Substitutions in a nanobody designed against an Isoptericola Hpt domain-containing protein

Target, the Hpt domain-containing protein from Isoptericola: MSSSADRDDDGLADAVAALATRARRRNRARVEQVVRLLGPAGEAVEDPEARDHARRLCHAVAGSAGTFGDDELAESARDLEGTLDESPAVDEVVAMVGRLRDAVPGDERPDPTILRES

Starting nanobody, numbered sequentially along the chain: EVQLVESGGGLVEAGGSLRLSCVASGLTDTIMAMAWFRQVPGQEREFVSHITFFNDKTYYADSVKGRFTISRDNAKNAMYLQMNELKPDDTAVYYCAAMVYFSLKYPRPESYEFWGQGTQVTVSS

Predicted structure:
Amino acid sequence: MSSSADRDDDGLADAVAALATRARRRNRARVEQVVRLLGPAGEAVEDPEARDHARRLCHAVAGSAGTFGDDELAESARDLEGTLDESPAVDEVVAMVGRLRDAVPGDERPDPTILRES
Amino acid sequence: EVQLVESGGGLVEAGGSLRLSCVASGLTDTIMAMAWFRQVPGQEREFVSHITFFNDKTYYADSVKGRFTISRDNAKNAMYLQMNELKPDDTAVYYCAAMVYFSLKYPRPESYEFWGQGTQVTVSS
């Protein structure tokens, strides 16, 4: 009977929606970690371990955001990931972190303290 | 949004040991690093030790290397300073500090956004 298959399709759609919600929440947390790790002045990018940790967070954001249709976030994360691979200038990192923060969907605003030092 | 409370200070004879504790509360998930500073009246705060949370990397002032050990217990939101082979020159108020925006300028007090009220350590000769 197709009624059982319809119920399975509803359950699948609910499961996909729940996955998307969790993925977006996790990406928001990852972006916040990148912001705090690199700091308001961005100079922590000079530390190879901090840079590599931030790069891995960006990679995870880009993959997950792209999967769930958050294209601006995915693009911003991919751009920062690529830049972090190339040992970037600090000013460039600060600009890209701001762009990344602005790309998070919903009611997110850049933390004003991130911009205090510029 | 982060509160820090130090404890474990006291009076000890030269050559002795103390263990300081710092308990964090509030938005502790935002902490990127923590540190110990110390201050003698009339002097600037002096860096003692630092621990970075994402890789557990530690740094010590030269004057305490080999005698002091910083550590943390994430489950208890606590940081510790084990102080061995204490000298009269170690006498100071010891402050716990937290950094919620990571900075490579961690020998400097201005790199830490939150501070405890301090605990007195007195080393008699």

All structures and effects on binding reported here were computed, not measured.

Against the target, F54Y+Y101F made for a worse predicted binder, and the starting design remained the baseline. In CDR2, Y54 kept the phenylalanine's contacts with target L37, E49, A50 and H53 and added a hydrogen bond to target D47. In CDR3, F101 still lay against target R36. The contacts did not explain the decline, and either substitution could have caused it.

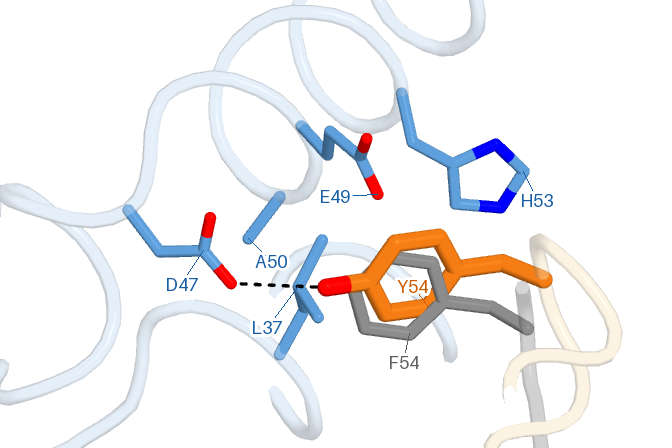
F54Y near target L37, D47, E49, A50 and H53, with the old side chain in gray, the new one in orange and target residues in blue. Here and below, any dashes link polar atoms that lie close in one sampled model; the text follows the consensus of the predictions, so the two can differ.

With V100I+Y101F+F102R in the binder's CDR3, predicted affinity fell far below the baseline, which was retained. V100 and F102 had both hydrogen-bonded to target R36 through the backbone, Y101 had rested against that arginine, and F102 had also contacted target L37, A44 and A50. The variant could not be placed reliably. A charge among those nonpolar side chains was a plausible cause, although this step did not isolate it.

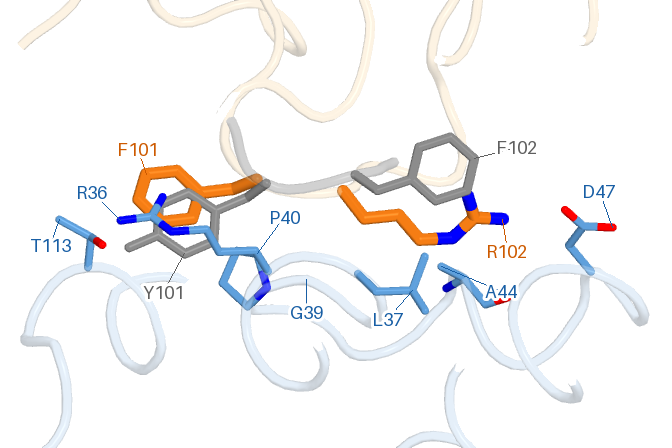
F102R and Y101F, overlaid on the earlier pose near target R36, L37, P40, A44 and D47.

Per the model, T28V+M32Q+V100T probably boosted affinity, and the variant became the baseline. In CDR1, M32 had touched target R36 and L37, whereas Q32 kept the R36 contact and hydrogen-bonded to target Q33. T100, similar in shape to valine but bearing a hydroxyl, retained the backbone bond to target R36 and formed a second hydrogen bond to it. Binder position 28 made no stable contact before or after. The new bonds suited these polar partners, but the gain could not be assigned to one substitution.

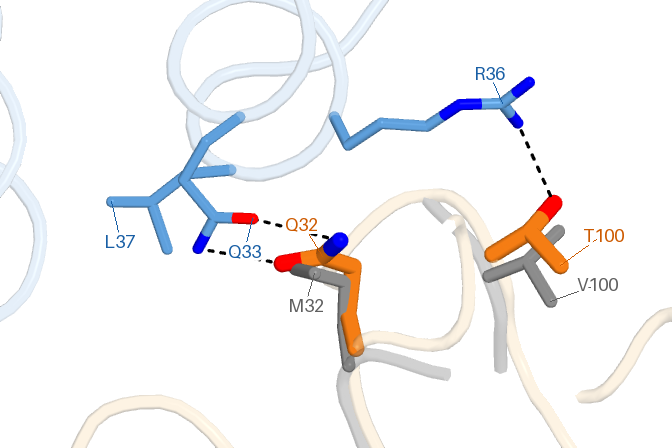
M32Q and V100T beside target Q33, R36 and L37.

Q32M+T100V made for an essentially unchanged predicted binder, and the baseline kept Q32 and T100. The reversal removed both new hydrogen bonds, restored the contact of M32 with target L37 and cost binder L104 a contact with target A44. The two bonds therefore appeared dispensable. T28V, the only remaining difference from the start, may have contributed to the earlier gain by a route the contacts did not reveal.

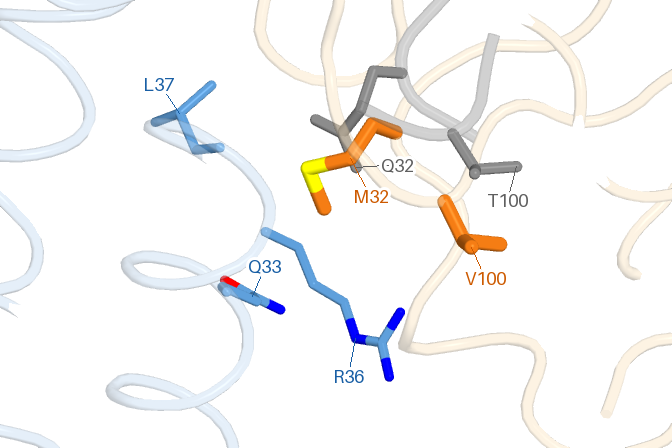
Q32M and T100V beside target Q33, R36 and L37.

In the next step, K57L+L104H lowered computed affinity sharply, and the baseline stood. K57 in CDR2 had formed a salt bridge with target E49, and L104 in CDR3 had lain against target A44 and D47. Leucine cannot form that bridge, and histidine is more polar and differently shaped than the leucine it replaced. Either change might have accounted for the lack of a dependable binding mode.

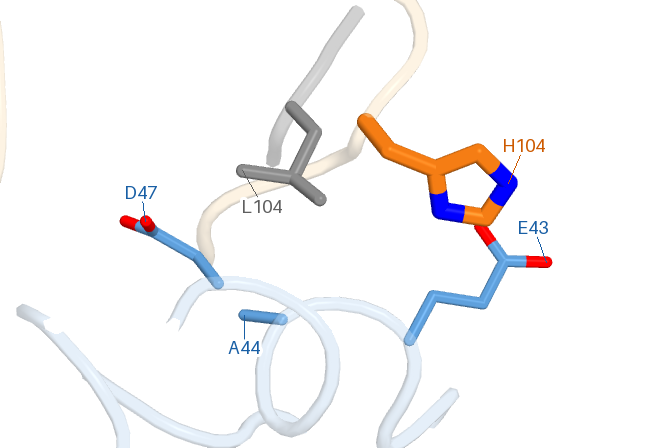
L104H, overlaid on the earlier pose near target E43, A44 and D47.

According to the model, F54Y+Y101E probably weakened binding greatly, and the pair was discarded. In the baseline, binder F54 sat against target L37, E49, A50 and H53, while Y101 covered target R36, G39 and P40. The variant had no trustworthy pose. Because an earlier variant with F54Y had retained one, suspicion fell on the glutamate, which could in principle pair with arginine but offers no flat ring to lay over glycine and proline.

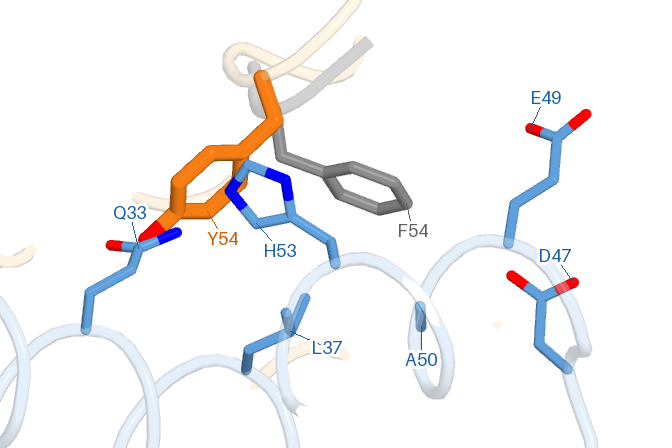
F54Y, overlaid on the earlier pose near target L37, D47, E49, A50 and H53.

Q32S+F54I made for a far worse predicted binder with no well-defined placement, leaving the baseline unchanged. Serine was probably too short to reproduce the contacts of Q32 with target Q33 and R36. Isoleucine remained hydrophobic but lacked the ring with which F54 had spanned target L37, E49, A50 and H53. Since position 32 had already accepted methionine, losing the ring seemed the likelier cause, though neither substitution was tested alone.

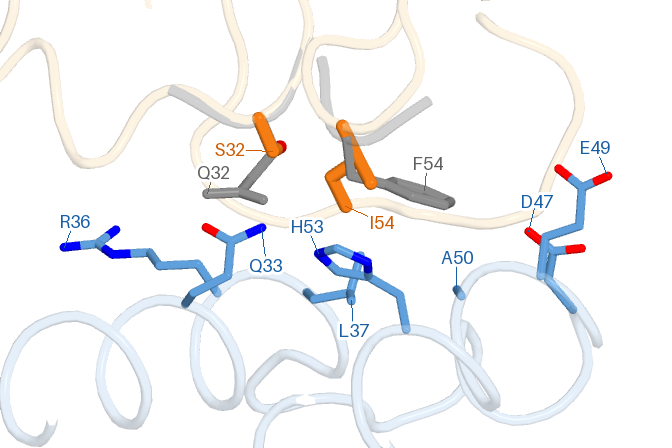
F54I and Q32S, overlaid on the earlier pose near target Q33, R36, L37, E49, A50 and H53.

With F102Y on the binder, predicted affinity increased, and the substitution was carried into the baseline. Tyrosine preserved the main-chain hydrogen bond with target R36 and the contacts with target L37, A44 and A50. It also reached target D47, both touching it and hydrogen-bonding to it. The gain belonged to this single substitution, most likely because the ring still fitted the nonpolar patch while the hydroxyl found a carboxylate at its edge.

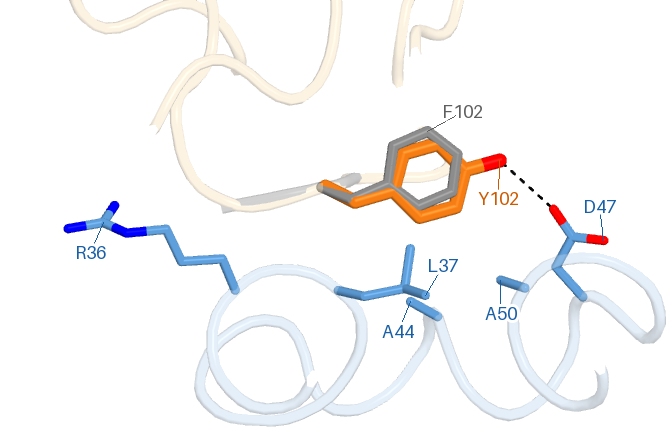
F102Y among target R36, L37, A44, D47 and A50.

Per the model, Y101R+Y102W probably reduced affinity severely, so both tyrosines stayed in the baseline. Binder Y101 had contacted target R36 and P40, and Y102 had occupied the patch between target L37 and D47. The variant could not be positioned with confidence. It put a positive charge beside a target arginine and a bulkier ring into the patch, and this step could not separate the two effects.

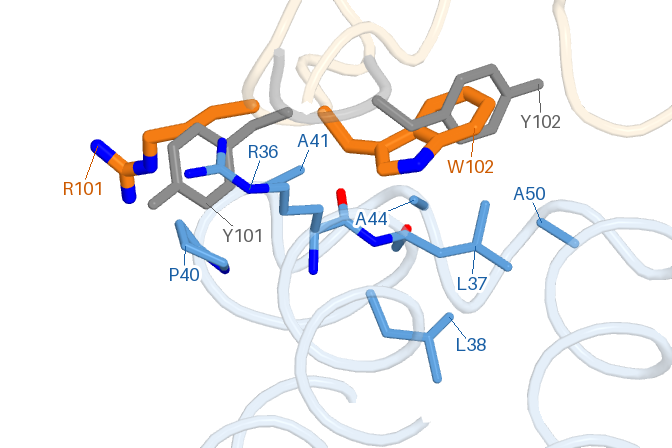
Y102W and Y101R, overlaid on the earlier pose near target R36, L37, P40, A44 and A50.

Y102R alone made for a much poorer predicted binder and was not kept. No reliable pose remained to replace the one in which tyrosine had engaged target R36, L37, A44, D47 and A50. Although arginine might have paired with target D47, a flexible, charged chain was apparently a poor replacement for a ring against leucine and alanines. This agreed with the earlier variant containing F102R.

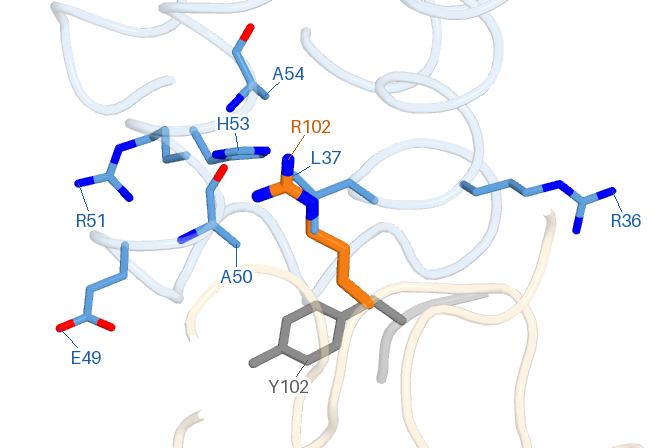
Y102R, overlaid on the earlier pose near target R36, L37, E49, A50 and H53.

With A33G+R108D on the binder, computed affinity rose, and both substitutions joined the baseline. Neither position 33 in CDR1 nor position 108 in CDR3 touched the target consistently, before or after, so the contacts offered no explanation. Glycine allows more backbone freedom and R108D reverses a charge, so an indirect effect on the loops was possible.

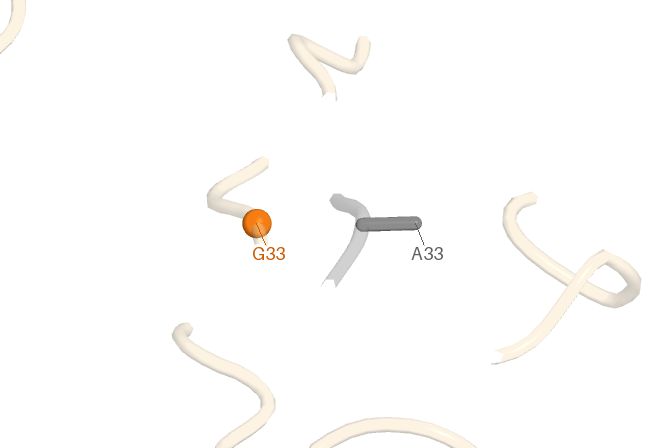
A33G, with no target residue close enough to be drawn.

According to the model, Y102W+F114L probably lowered affinity, and the baseline was retained. W102 kept the main-chain bond with target R36, the contacts with target L37 and A44 and a hydrogen bond to target D47, but no longer nestled against D47 or A50. In CDR3, F114 had only grazed target S118, and L114 made no lasting contact. The binder shifted, and its D29 gained a hydrogen bond to the backbone of target T113. The larger ring may have fitted less well, although F114L could have contributed.

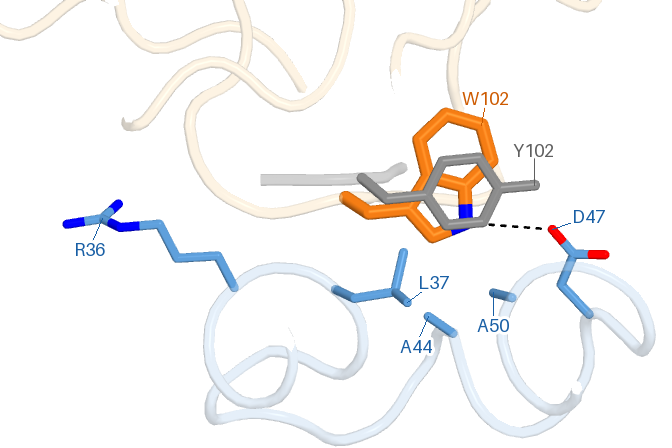
Y102W among target R36, L37, A44, D47 and A50.

Y101R alone made for a far worse predicted binder and was dropped. Tyrosine had lain across target R36, G39 and P40, whereas the arginine variant had no dependable pose. Loss of the ring, repulsion from target R36 or both were plausible reasons. This substitution could by itself have accounted for the earlier result with Y101R+Y102W.

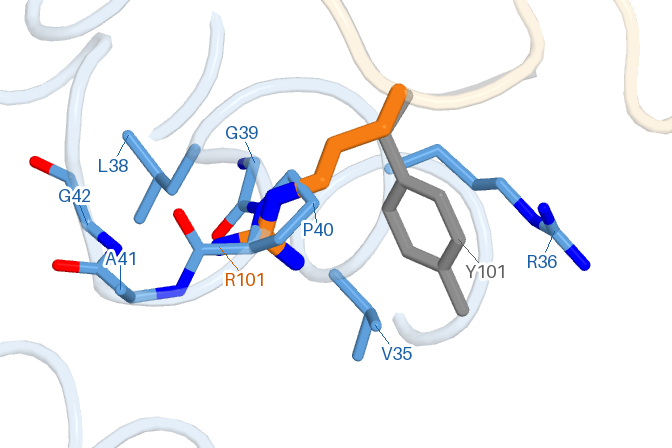
Y101R, overlaid on the earlier pose near target V35, R36, G39 and P40.

With Y101R+F114Y on the binder, predicted affinity dropped far below the baseline, which again stood. The variant could not be placed reliably, as with Y101R alone. Adding a hydroxyl to binder F114, which only brushed target S118, evidently did not make up for losing the tyrosine over target R36, G39 and P40.

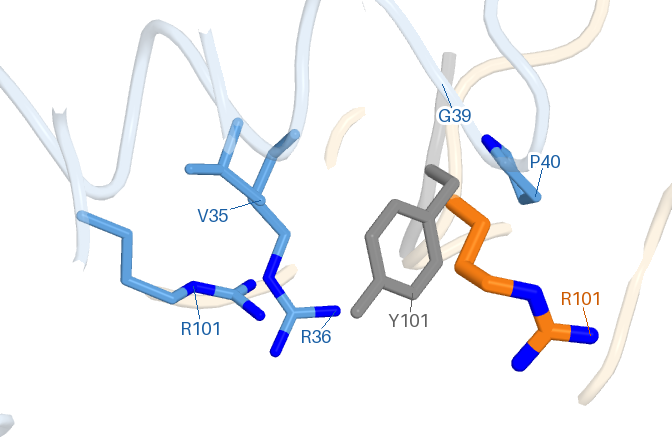
Y101R, overlaid on the earlier pose near target V35, R36, G39 and P40.

Per the model, D29S+Q32I+T100V probably decreased affinity, and none of the three was adopted. I32 still touched target R36 but lost the hydrogen bond to target Q33, and V100 kept only the backbone bond to R36. Position 29 in CDR1 had no stable contact in either form. The pose moved, and binder K57 lost its salt bridge with target E49. Because Q32M+T100V had removed the same two hydrogen bonds with little effect, the shift and the broken bridge seemed the better explanation.

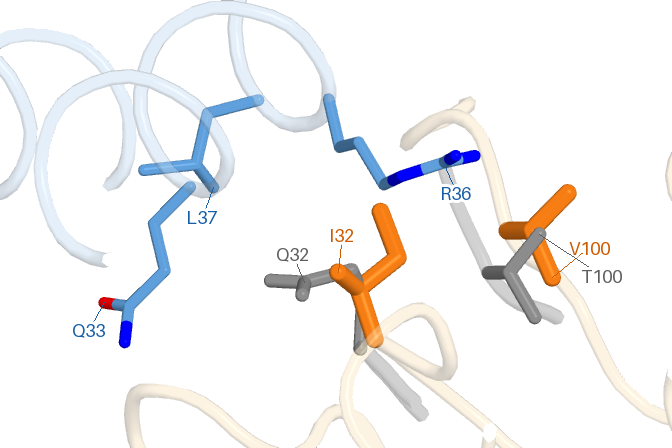
Q32I and T100V beside target Q33, R36 and L37.

F54K+Y101N+S103Y made for a far worse predicted binder, without a credible pose, and the baseline was kept. The variant lost both the ring against target L37, E49, A50 and H53 and the ring over target R36, G39 and P40. It also put a bulky side chain at CDR3 position 103, where serine had only skimmed target E43. Any of these changes could have outweighed a possible attraction between K54 and target E49.

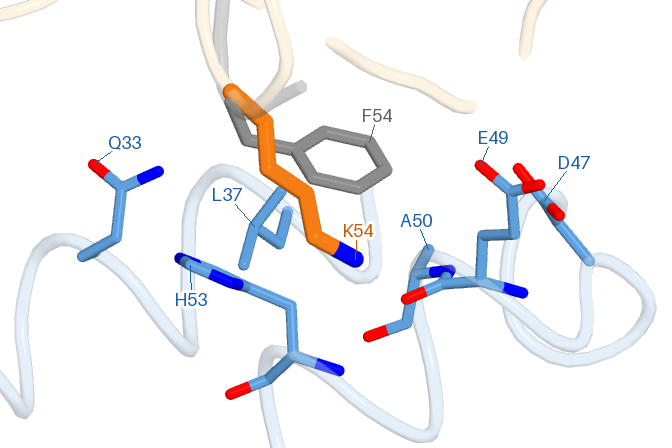
F54K, overlaid on the earlier pose near target L37, D47, E49, A50 and H53.

The best design overall carried T28V+M32Q+A33G+V100T+F102Y+R108D. It was predicted to bind far better than the start, with a confidently modelled interface.

Final nanobody: EVQLVESGGGLVEAGGSLRLSCVASGLVDTIQGMAWFRQVPGQEREFVSHITFFNDKTYYADSVKGRFTISRDNAKNAMYLQMNELKPDDTAVYYCAAMTYYSLKYPDPESYEFWGQGTQVTVSS

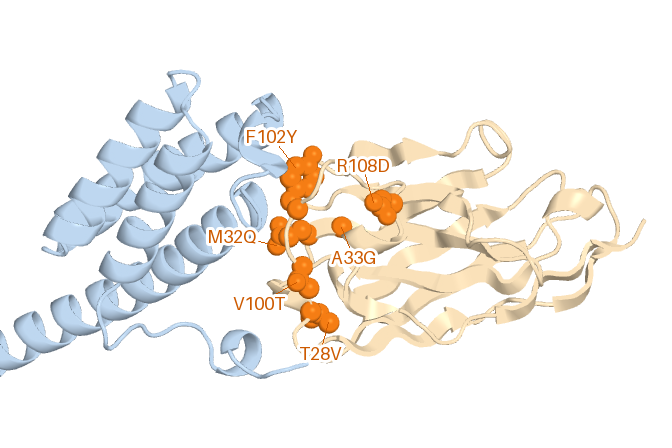
The whole final complex, with the target in pale blue, the binder in pale orange and side chains that differ from the start as orange spheres.

The predictions favored a binder that surrounded target R36 and covered the neighboring helical surface with three aromatic rings. The clearest preference was for tyrosine at binder position 102, which bonded to R36 through the main chain, covered target L37, A44 and A50, and hydrogen-bonded to target D47. Tyrosine was also favored at 101, over target R36, G39 and P40, and phenylalanine at 54, against target L37, E49, A50 and H53, although position 54 was never changed alone.

Around these rings, binder N55 and K57 supplied a hydrogen bond and a salt bridge to target E49, L104 touched target D47, and T30, Q32 and T100 contacted target R36. Positions 32 and 100 accepted either the glutamine and threonine pair or methionine and valine. V28, G33 and D108 came with predicted gains but had no stable contacts to explain them.

The predictions argued most directly against arginine at binder position 101 or 102. More broadly, every variant that replaced one of the three rings with a nonaromatic side chain fared far worse. On the weaker evidence of combined substitutions, they also disfavored tryptophan at 102, tyrosine at 54, phenylalanine at 101 and changes that broke the salt bridge to target E49.